The surface that the binder covers is a patch of helices and loops on a DUF413 domain-containing protein from Alkalimarinus. Nonpolar helical side chains lie beside polar and charged ones, and a short loop leads out of one helix with its backbone open to hydrogen bonding. The binder is a nanobody, and its three variable loops, CDR1, CDR2 and CDR3, all reach this patch. All structures and effects on binding described here come from computer modelling, with none measured by experiment.

Target sequence: MSIELFTSPCEFYDAVNFPHGFRRSGEFTMAESDILSQCGYTIKQLINKKIEPESDAHERIIQVTDGTLEPESNVEKAWSKYLSKTVRKAPVKRCNLSDVIGDIDYSSDDFAYDD

Starting nanobody: EVQLVESGGGLVQAGGSLRLSCAASGRTFSTYNMGWFRQAPGKERTFVARIGAVTDYTYYADSVKGRFTISRDNAKNTVYLQMNSLKPEDTAIYYCAAKDGYYYSDDFDYWGQGTQVTVSS

Predicted starting complex, target first:
């Protein structure tokens, strides 16, 4: 819906949490993966205050990120789902982070889904 | 569970300044949205300011914008409210509040006991 308002100069990826990308992780639908890849970089720039919010959509995603607004748009829902699997993780998690390779963003061979 | 203790309230003349502190105990202070609320005598508790858990973005009630500044120091587990250009209308009990940033919620989960701020004309 509001993907155009989050146009990004490059794809968003998270090699630490999703070394094989969002789509291959089994955690996101194709639509969610596309939204994250297209929008996540700009959302991160907004959250880190590297760019100023320019629209109501930008203001909303900042508040959704903090958990103070309920996600409503598809961009907001996909981003909120990403947060629930990364920033907002429950305290009890067993990922063998020592087995995670460095900062490789698109390694299809890497795999860290074991406990 | 988080325990919150406010300090720094007192009596001040209009135009003056006060800095409120809220010390938090508990693990993972950095994952909580923190806020300040106030309650004037006979009135409902109202929002003053908050600072985001993840983004550190700040939000203010219109009545305090430009005069009050919220900040946090995660190393000291403390949130501050710098209050400048105080007015008699700012007289209230000021409460610190915390909300877990793990999920959406309308309400703050943890509240301090409050500190009295009185602004004389």
């Amino acid at each position: 819906m509001s993907i155009e308002l989050f146009t990004s100069p490059c794809e968003f990826y998270d090699a630490v949490n999703f070394p094989h990308g969002f789509r291959r992780s089994g955690e996101f639908t194709m639509a969610e993966s596309d939204i994250l890849s297209q929008c996540g970089y700009t959302i991160k720039q907004l959250i880190n205050k590297k760019i100023e919010p320019e629209s109501d959509a930008h203001e909303r995603i900042i508040q959704v990120t903090d958990g103070t607004l309920e996600p409503e748009s598809n961009v907001e829902k996909a981003w909120s789902k990403y947060l629930s699997k990364t920033v907002r993780k429950a305290p009890v998690k067993r990922c063998n982070l020592s087995d995670v390779i460095g900062d490789i963003d698109y390694s299809s061979d890497d795999f860290a889904y074991d406990d | 569970e988080v325990q919150l203790v406010e300090s720094g309230g007192g009596l001040v003349q209009a135009g003056g300044s006060l800095r409120l502190s809220c010390a938090a105990s508990g693990r993972t202070f950095s994952t909580y949205n923190m806020g300040w609320f106030r309650q004037a005598p006979g009135k409902e508790r109202t929002f003053v300011a908050r600072i985001g858990a993840v983004t550190d973005y700040t939000y203010y009630a219109d009545s305090v914008k430009g005069r009050f500044t919220i900040s946090r120091d995660n190393a000291k587990n403390t949130v501050y409210l710098q209050m400048n250009s105080l007015k008699p209308e700012d007289t209230a009990i000021y409460y610190c509040a915390a909300k877990d940033g793990y999920y959406y919620s309308d309400d703050f989960d943890y509240w301090g006991q409050g500190t009295q701020v009185t602004v004389s004309s």

Residues are numbered sequentially along each chain, not by an antibody scheme. At the start, the binder's CDR2 lies across the target's Ile47, Ile62, Thr65 and Asp66, while CDR1 reaches Asp66 and CDR3 meets Gly67 to Glu70 and Arg88. Every mutation is in the nanobody, and each mutant is built on the best design so far and compared with it.

The first mutant combines N33H in CDR1 with G101Y and Y102F in CDR3, and it ranks far worse. In the starting binder, Asn33 hydrogen-bonds to the backbone of the target's Asp66, Gly101 grazes Asp66 and Arg88, and Tyr102 rests on Arg88. The mutant has no reliable pose. Larger rings at 33 and 101 may crowd the site, though neither is tested alone.

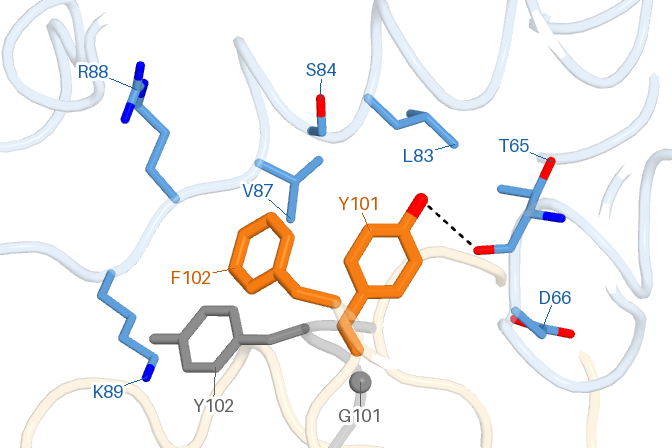
G101Y and Y102F near the target's Asp66, Val87 and Arg88, with old side chains gray, new ones orange and target residues blue. Each close-up shows one of several predicted models, with close polar atoms joined by dashes; the text follows the consensus of the predictions, so the two can differ.

With V54L and Y57F, both in CDR2, the nanobody is predicted to bind more weakly. The binder's Val54 sits against the target's Thr65 and Val87, while Tyr57 covers Ile47, Lys49 and Ile62 and hydrogen-bonds to the Leu46 backbone. Phenylalanine lacks the hydroxyl for such a bond, and leucine branches differently from valine. Either could matter, but the new pose is too uncertain to tell.

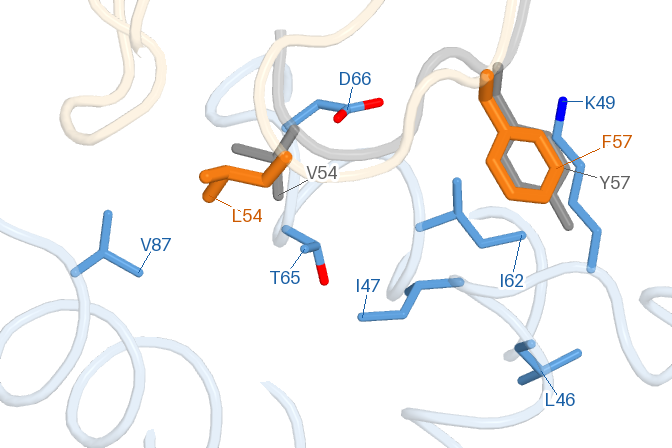
Y57F and V54L with the target's Leu46, Ile47, Ile62, Thr65 and Val87.

V54I in CDR2, together with Y102L and Y104P in CDR3, is favored by the calculation. Ile54 keeps valine's packing on the target's Thr65 and Val87 and its backbone bond to Asp66, and Leu102 still meets Arg88. Pro104 touches only Glu70, where tyrosine also covered Thr68 and Leu69. The pose shifts, and the binder's Ser105 gains a backbone-to-backbone hydrogen bond with the target's Gly67. Smaller side chains and proline's rigidity may help CDR3 settle there. All three mutations are carried forward.

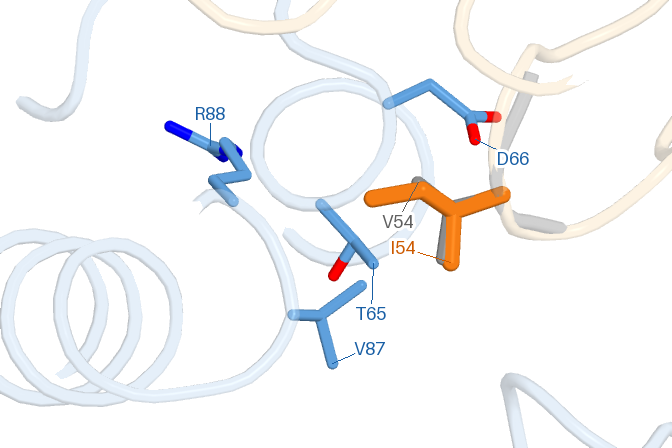
V54I beside the target's Thr65, Asp66 and Val87.

Changing CDR2 with R50N and I54H gives a much worse ranking. The binder's Arg50 now hydrogen-bonds to the target's Gln63 and lies against Thr68, a reach that asparagine probably cannot match. Histidine puts a polar ring where Ile54 meets Thr65 and Val87. The model cannot place this mutant with confidence.

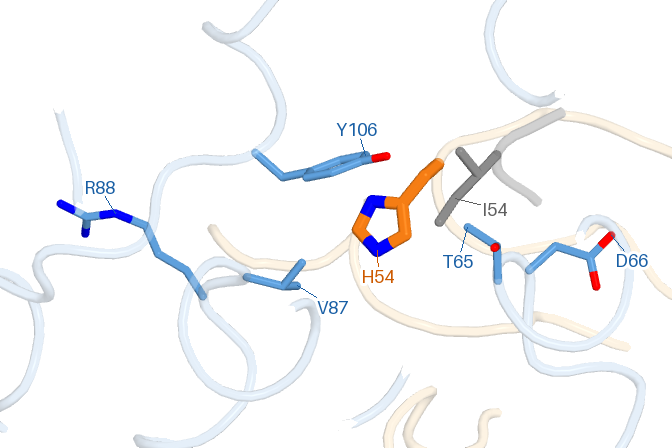
I54H near the target's Thr65, Asp66 and Val87.

The pair R50H in CDR2 and Y103F in CDR3 is strongly disfavored. The binder's Tyr103 only brushes the target's Gly67, so it has little direct contact to lose, whereas histidine is shorter than the arginine that reaches Gln63. That makes position 50 the likelier cause, although no dependable pose emerges to confirm it.

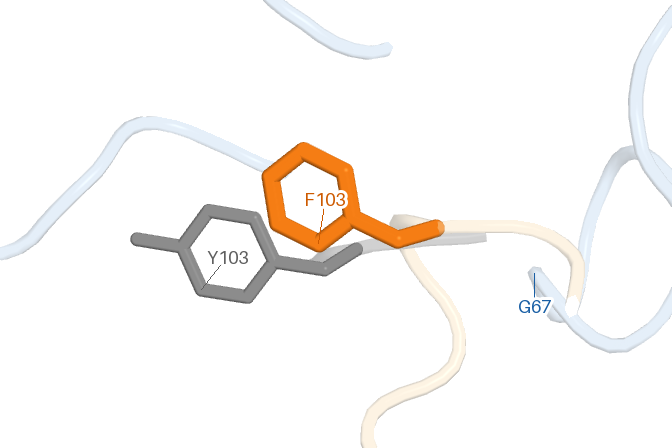
Y103F near the target's Gly67, with the mutant laid onto the earlier design's pose.

A mutant carrying I54T and Y57R in CDR2 and G101R in CDR3 is predicted to bind far more weakly, and its placement is uncertain. Threonine makes position 54 more polar beside the target's Val87. Arginine at 57 replaces a ring lying on Ile47 and Ile62 with a positive charge near Lys49, and arginine at 101 adds another near Arg88. Lost packing and charge repulsion are both plausible.

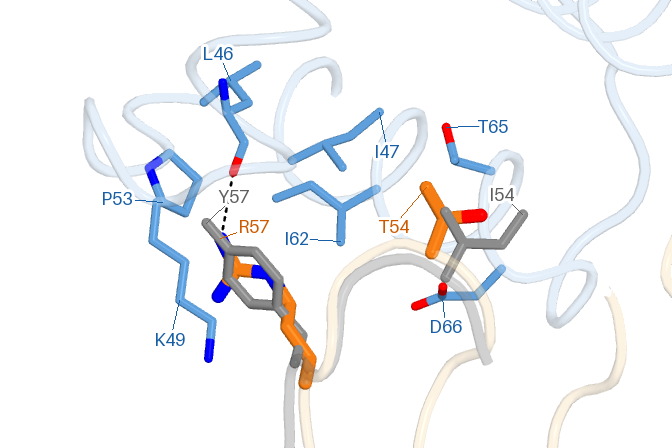
Y57R and I54T with the target's Ile47, Lys49, Ile62 and Thr65.

T55W and Y59N in CDR2, with L102Q in CDR3, rank much worse. The binder's Thr55 nestles among the target's Ile47, Ile62, Thr65 and Asp66, bonding to Asp66 through both backbone and side chain. Tryptophan is probably too large for that space. The other mutations remove the ring resting on Gln63 and the leucine against Arg88, and no convincing complex results.

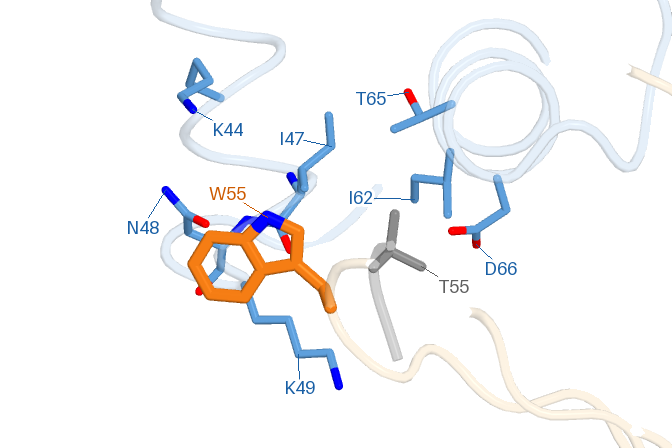
T55W among the target's Ile47, Ile62, Thr65 and Asp66, with the mutant laid onto the earlier pose.

When I54Y in CDR2 is paired with K99V in CDR3, the calculation strongly disfavors the result and finds no clear pose. Tyrosine needs much more room than isoleucine beside the target's Thr65 and Val87. Valine cannot supply the side-chain hydrogen bond that the binder's Lys99 makes to the Gly67 backbone. Either change might be responsible.

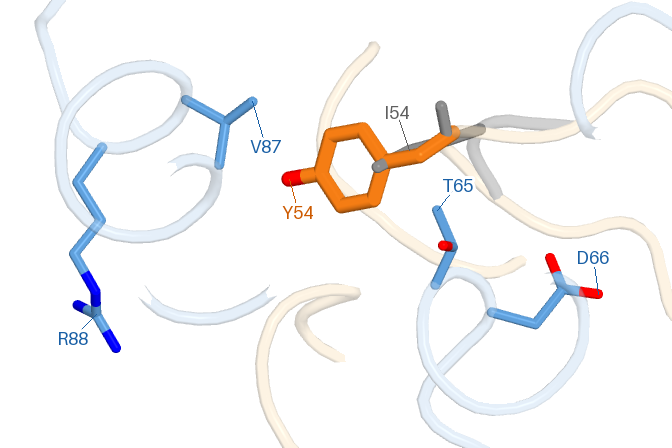
I54Y beside the target's Thr65, Val87 and Arg88.

Two histidines in CDR2, T55H and Y57H, give much weaker predicted binding. The binder's Thr55 and Tyr57 together cover the target's Ile47 and Ile62. Histidine is bulkier than the first and shorter and more polar than the second, so it may spoil both this packing and the bonds to Asp66 and Leu46. The new contacts cannot be read reliably.

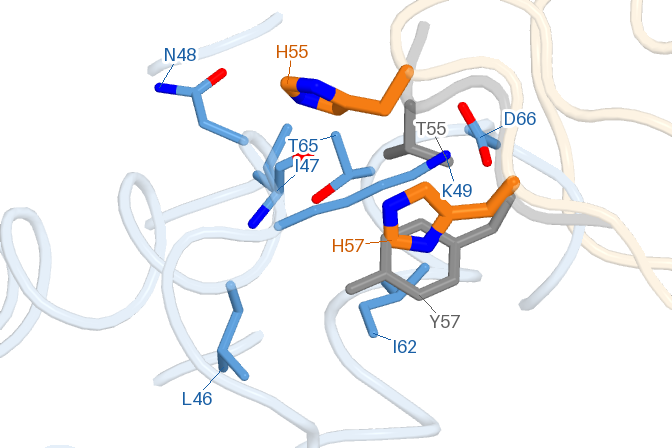
T55H and Y57H near the target's Leu46, Ile47, Ile62 and Asp66, with the mutant laid onto the earlier pose.

I54V in CDR2, with L102Y and S105D in CDR3, ranks far worse and leaves the pose unresolved. The first two restore starting residues, which packed on the target's Thr65, Val87 and Arg88. The third puts a negative charge where the binder's Ser105 pairs with the Gly67 backbone. Aspartate could make that same bond, so any harm from it may come from its charge or from a change in loop shape.

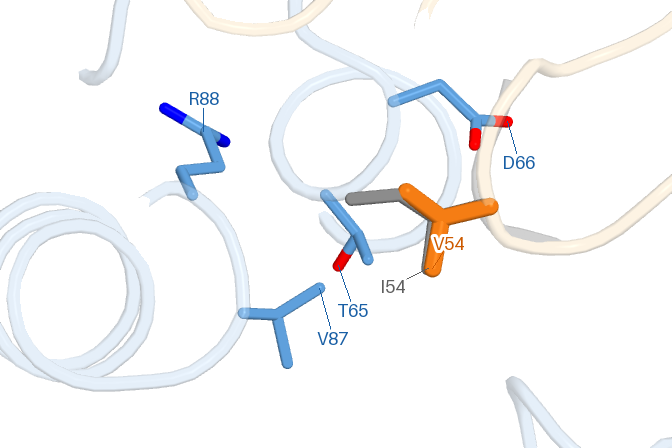
I54V near the target's Thr65 and Val87, with the mutant laid onto the earlier pose.

D56G in CDR2 and P104S in CDR3 leave the ranking about the same. Gly56 keeps aspartate's backbone hydrogen bond to the target's Lys49, which needs no side chain. Ser104 gives up proline's contact with Glu70 and only skims Gly67 and Thr68. The pose shifts and the binder's Ser105 loses its bond to Gly67, so that bond appears dispensable in this combination. Neither mutation is kept.

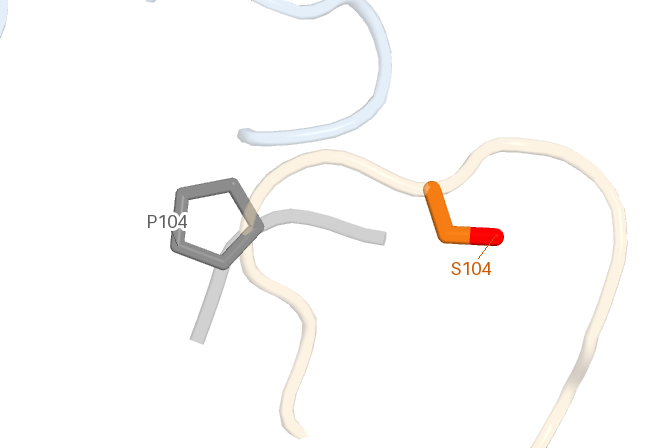
P104S, with the old binder laid onto the new pose and no target residue close enough to be drawn.

With N33T in CDR1 and G101A in CDR3, the nanobody is predicted to bind more tightly. Thr33 preserves asparagine's bond to the backbone of the target's Asp66 and adds packing on Thr68. Ala101 rests on Asp66, which glycine hardly reached. Elsewhere, the binder's Lys99 packs on Gly67, Asp100 forms a salt bridge with Lys89, and Leu102 reaches Leu83, while Pro104 leaves Glu70. The two methyl groups seem to fill small gaps, and both mutations are carried forward.

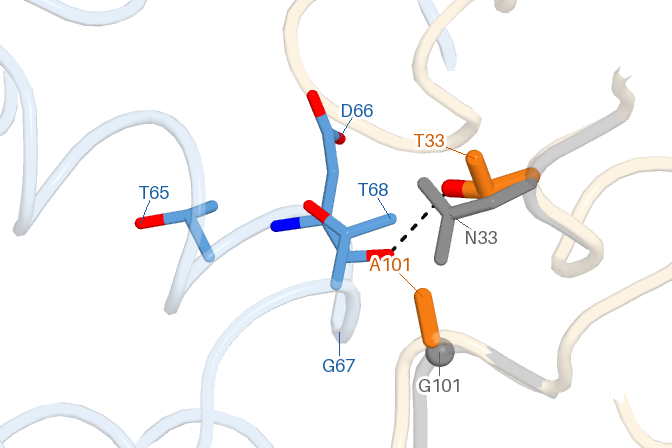
G101A and N33T around the target's Asp66, Gly67 and Thr68, with the old binder laid onto the new pose.

R50K and T55K in CDR2, plus S105Y in CDR3, are heavily disfavored, with no trustworthy pose. Lysine at 50 keeps the charge but loses the flat, branched end of the arginine that meets the target's Gln63. At 55 it places a long, charged chain in threonine's snug site by Ile47 and Ile62. Tyrosine at 105 may also crowd the backbone pairing with Gly67.

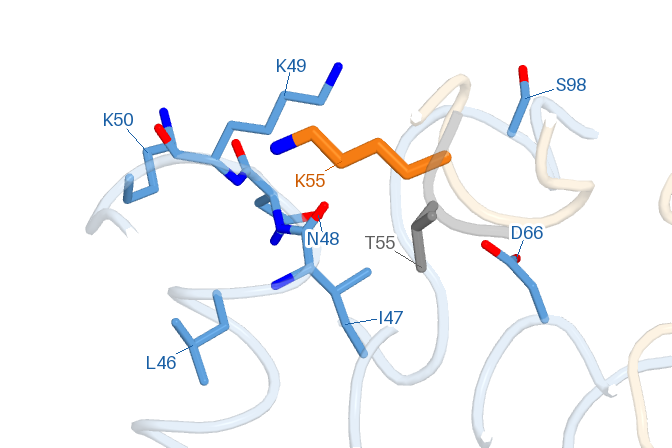
T55K near the target's Ile47, Lys49 and Asp66, with the mutant laid onto the earlier pose.

Combining D56G in CDR2 with D107E in CDR3 gives a better ranking. By this stage the binder's Asp56 only grazes the target's Lys49, and glycine lightly touches Lys49 and Asp66. Position 107 makes no lasting target contact as either aspartate or glutamate. The contacts do not explain the gain, and D56G earlier came with no net change alongside P104S. Both mutations are kept.

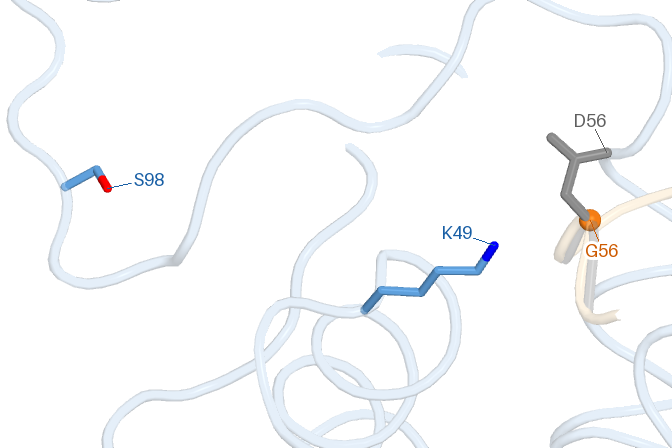
D56G near the target's Lys49 and Ser98.

The CDR2 pair T55I and Y59R is predicted to bind much more weakly, and the model settles on no firm arrangement. Isoleucine branches like threonine but is larger and has no hydroxyl to offer the target's Asp66. Arginine replaces the ring lying on Gln63 with a flexible, charged chain. The lost hydroxyl is a reasonable suspect, though it is not isolated.

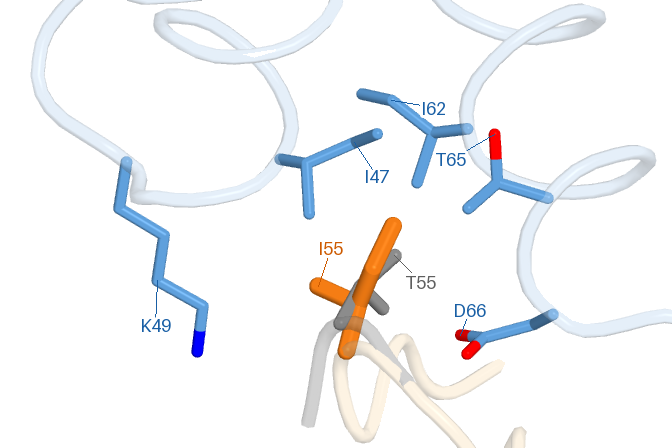
T55I among the target's Ile47, Ile62, Thr65 and Asp66.

I54V in CDR2 and K99R in CDR3 rank far worse. This mutant has a readable pose, in which Val54 packs on the target's Thr65 and bonds to Asp66 just as isoleucine does. Arg99 hydrogen-bonds to the Gly67 backbone, where lysine packed against that residue. These small differences do not account for so large a drop.

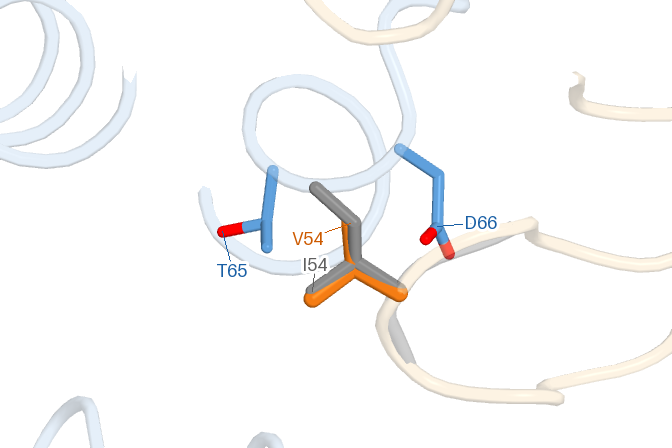
I54V beside the target's Thr65 and Asp66, with the old binder laid onto the new pose.

The calculation strongly disfavors L102E with F108I, both in CDR3. The binder's Leu102 now lies on the target's Leu83 and Val87, a nonpolar surface likely to suit glutamate poorly, even with Arg88 nearby. Phe108 scarcely reaches Thr68 but might support the loop's shape. With the pose in doubt, their effects cannot be separated.

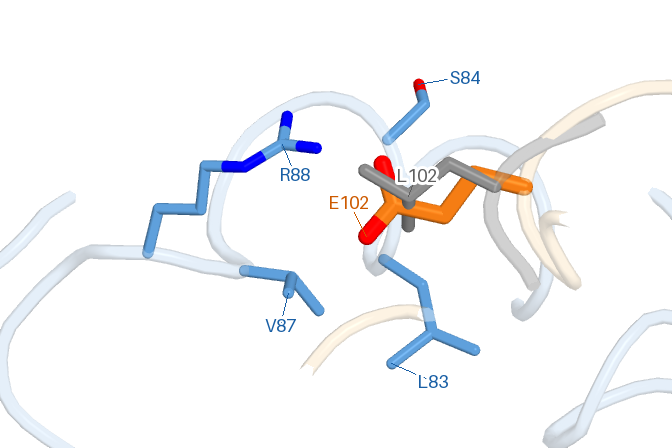
L102E near the target's Leu83, Val87 and Arg88, with the mutant laid onto the earlier pose.

The best design overall carries N33T, V54I, D56G, G101A, Y102L, Y104P and D107E. It ranks far better than the starting nanobody, and its interface is predicted with confidence.

Final nanobody: EVQLVESGGGLVQAGGSLRLSCAASGRTFSTYTMGWFRQAPGKERTFVARIGAITGYTYYADSVKGRFTISRDNAKNTVYLQMNSLKPEDTAIYYCAAKDALYPSDEFDYWGQGTQVTVSS

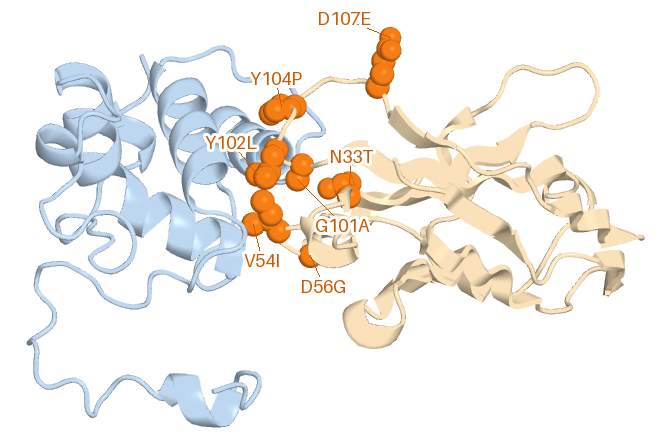
The whole final complex, with the target pale blue, the binder pale orange and side chains that differ from the start as orange spheres.

The predictions favor a binder that closely follows the target from Thr65 to Thr68, with Asp66 at the center. Asp66 forms hydrogen bonds with the binder's Thr33 and Thr55 and with the backbone of residues 53 to 55. The favored side chains here are compact: threonine at 33 and 55, isoleucine at 54 and alanine at 101. Tyrosine at 57 covers the target's Lys49 and Ile62 and bonds to the Leu46 backbone, while the binder's Arg50 and Tyr59 hold Gln63. In CDR3, the favored set has nonpolar leucine at 102 on the target's Leu83 and Val87, with the binder's Lys99, Pro104 and Ser105 gathered around Gly67.

The predictions argue against bulky or charged replacements at binder positions 54, 55 and 101, large rings at 33, polar residues at 102, and giving up Arg50, Tyr57, Tyr59 or Lys99. Position 56 can do without a side chain. Because every mutant combines mutations, these preferences are inferences, and together they point to small gains in packing that preserve the hydrogen bonds around the target's Asp66.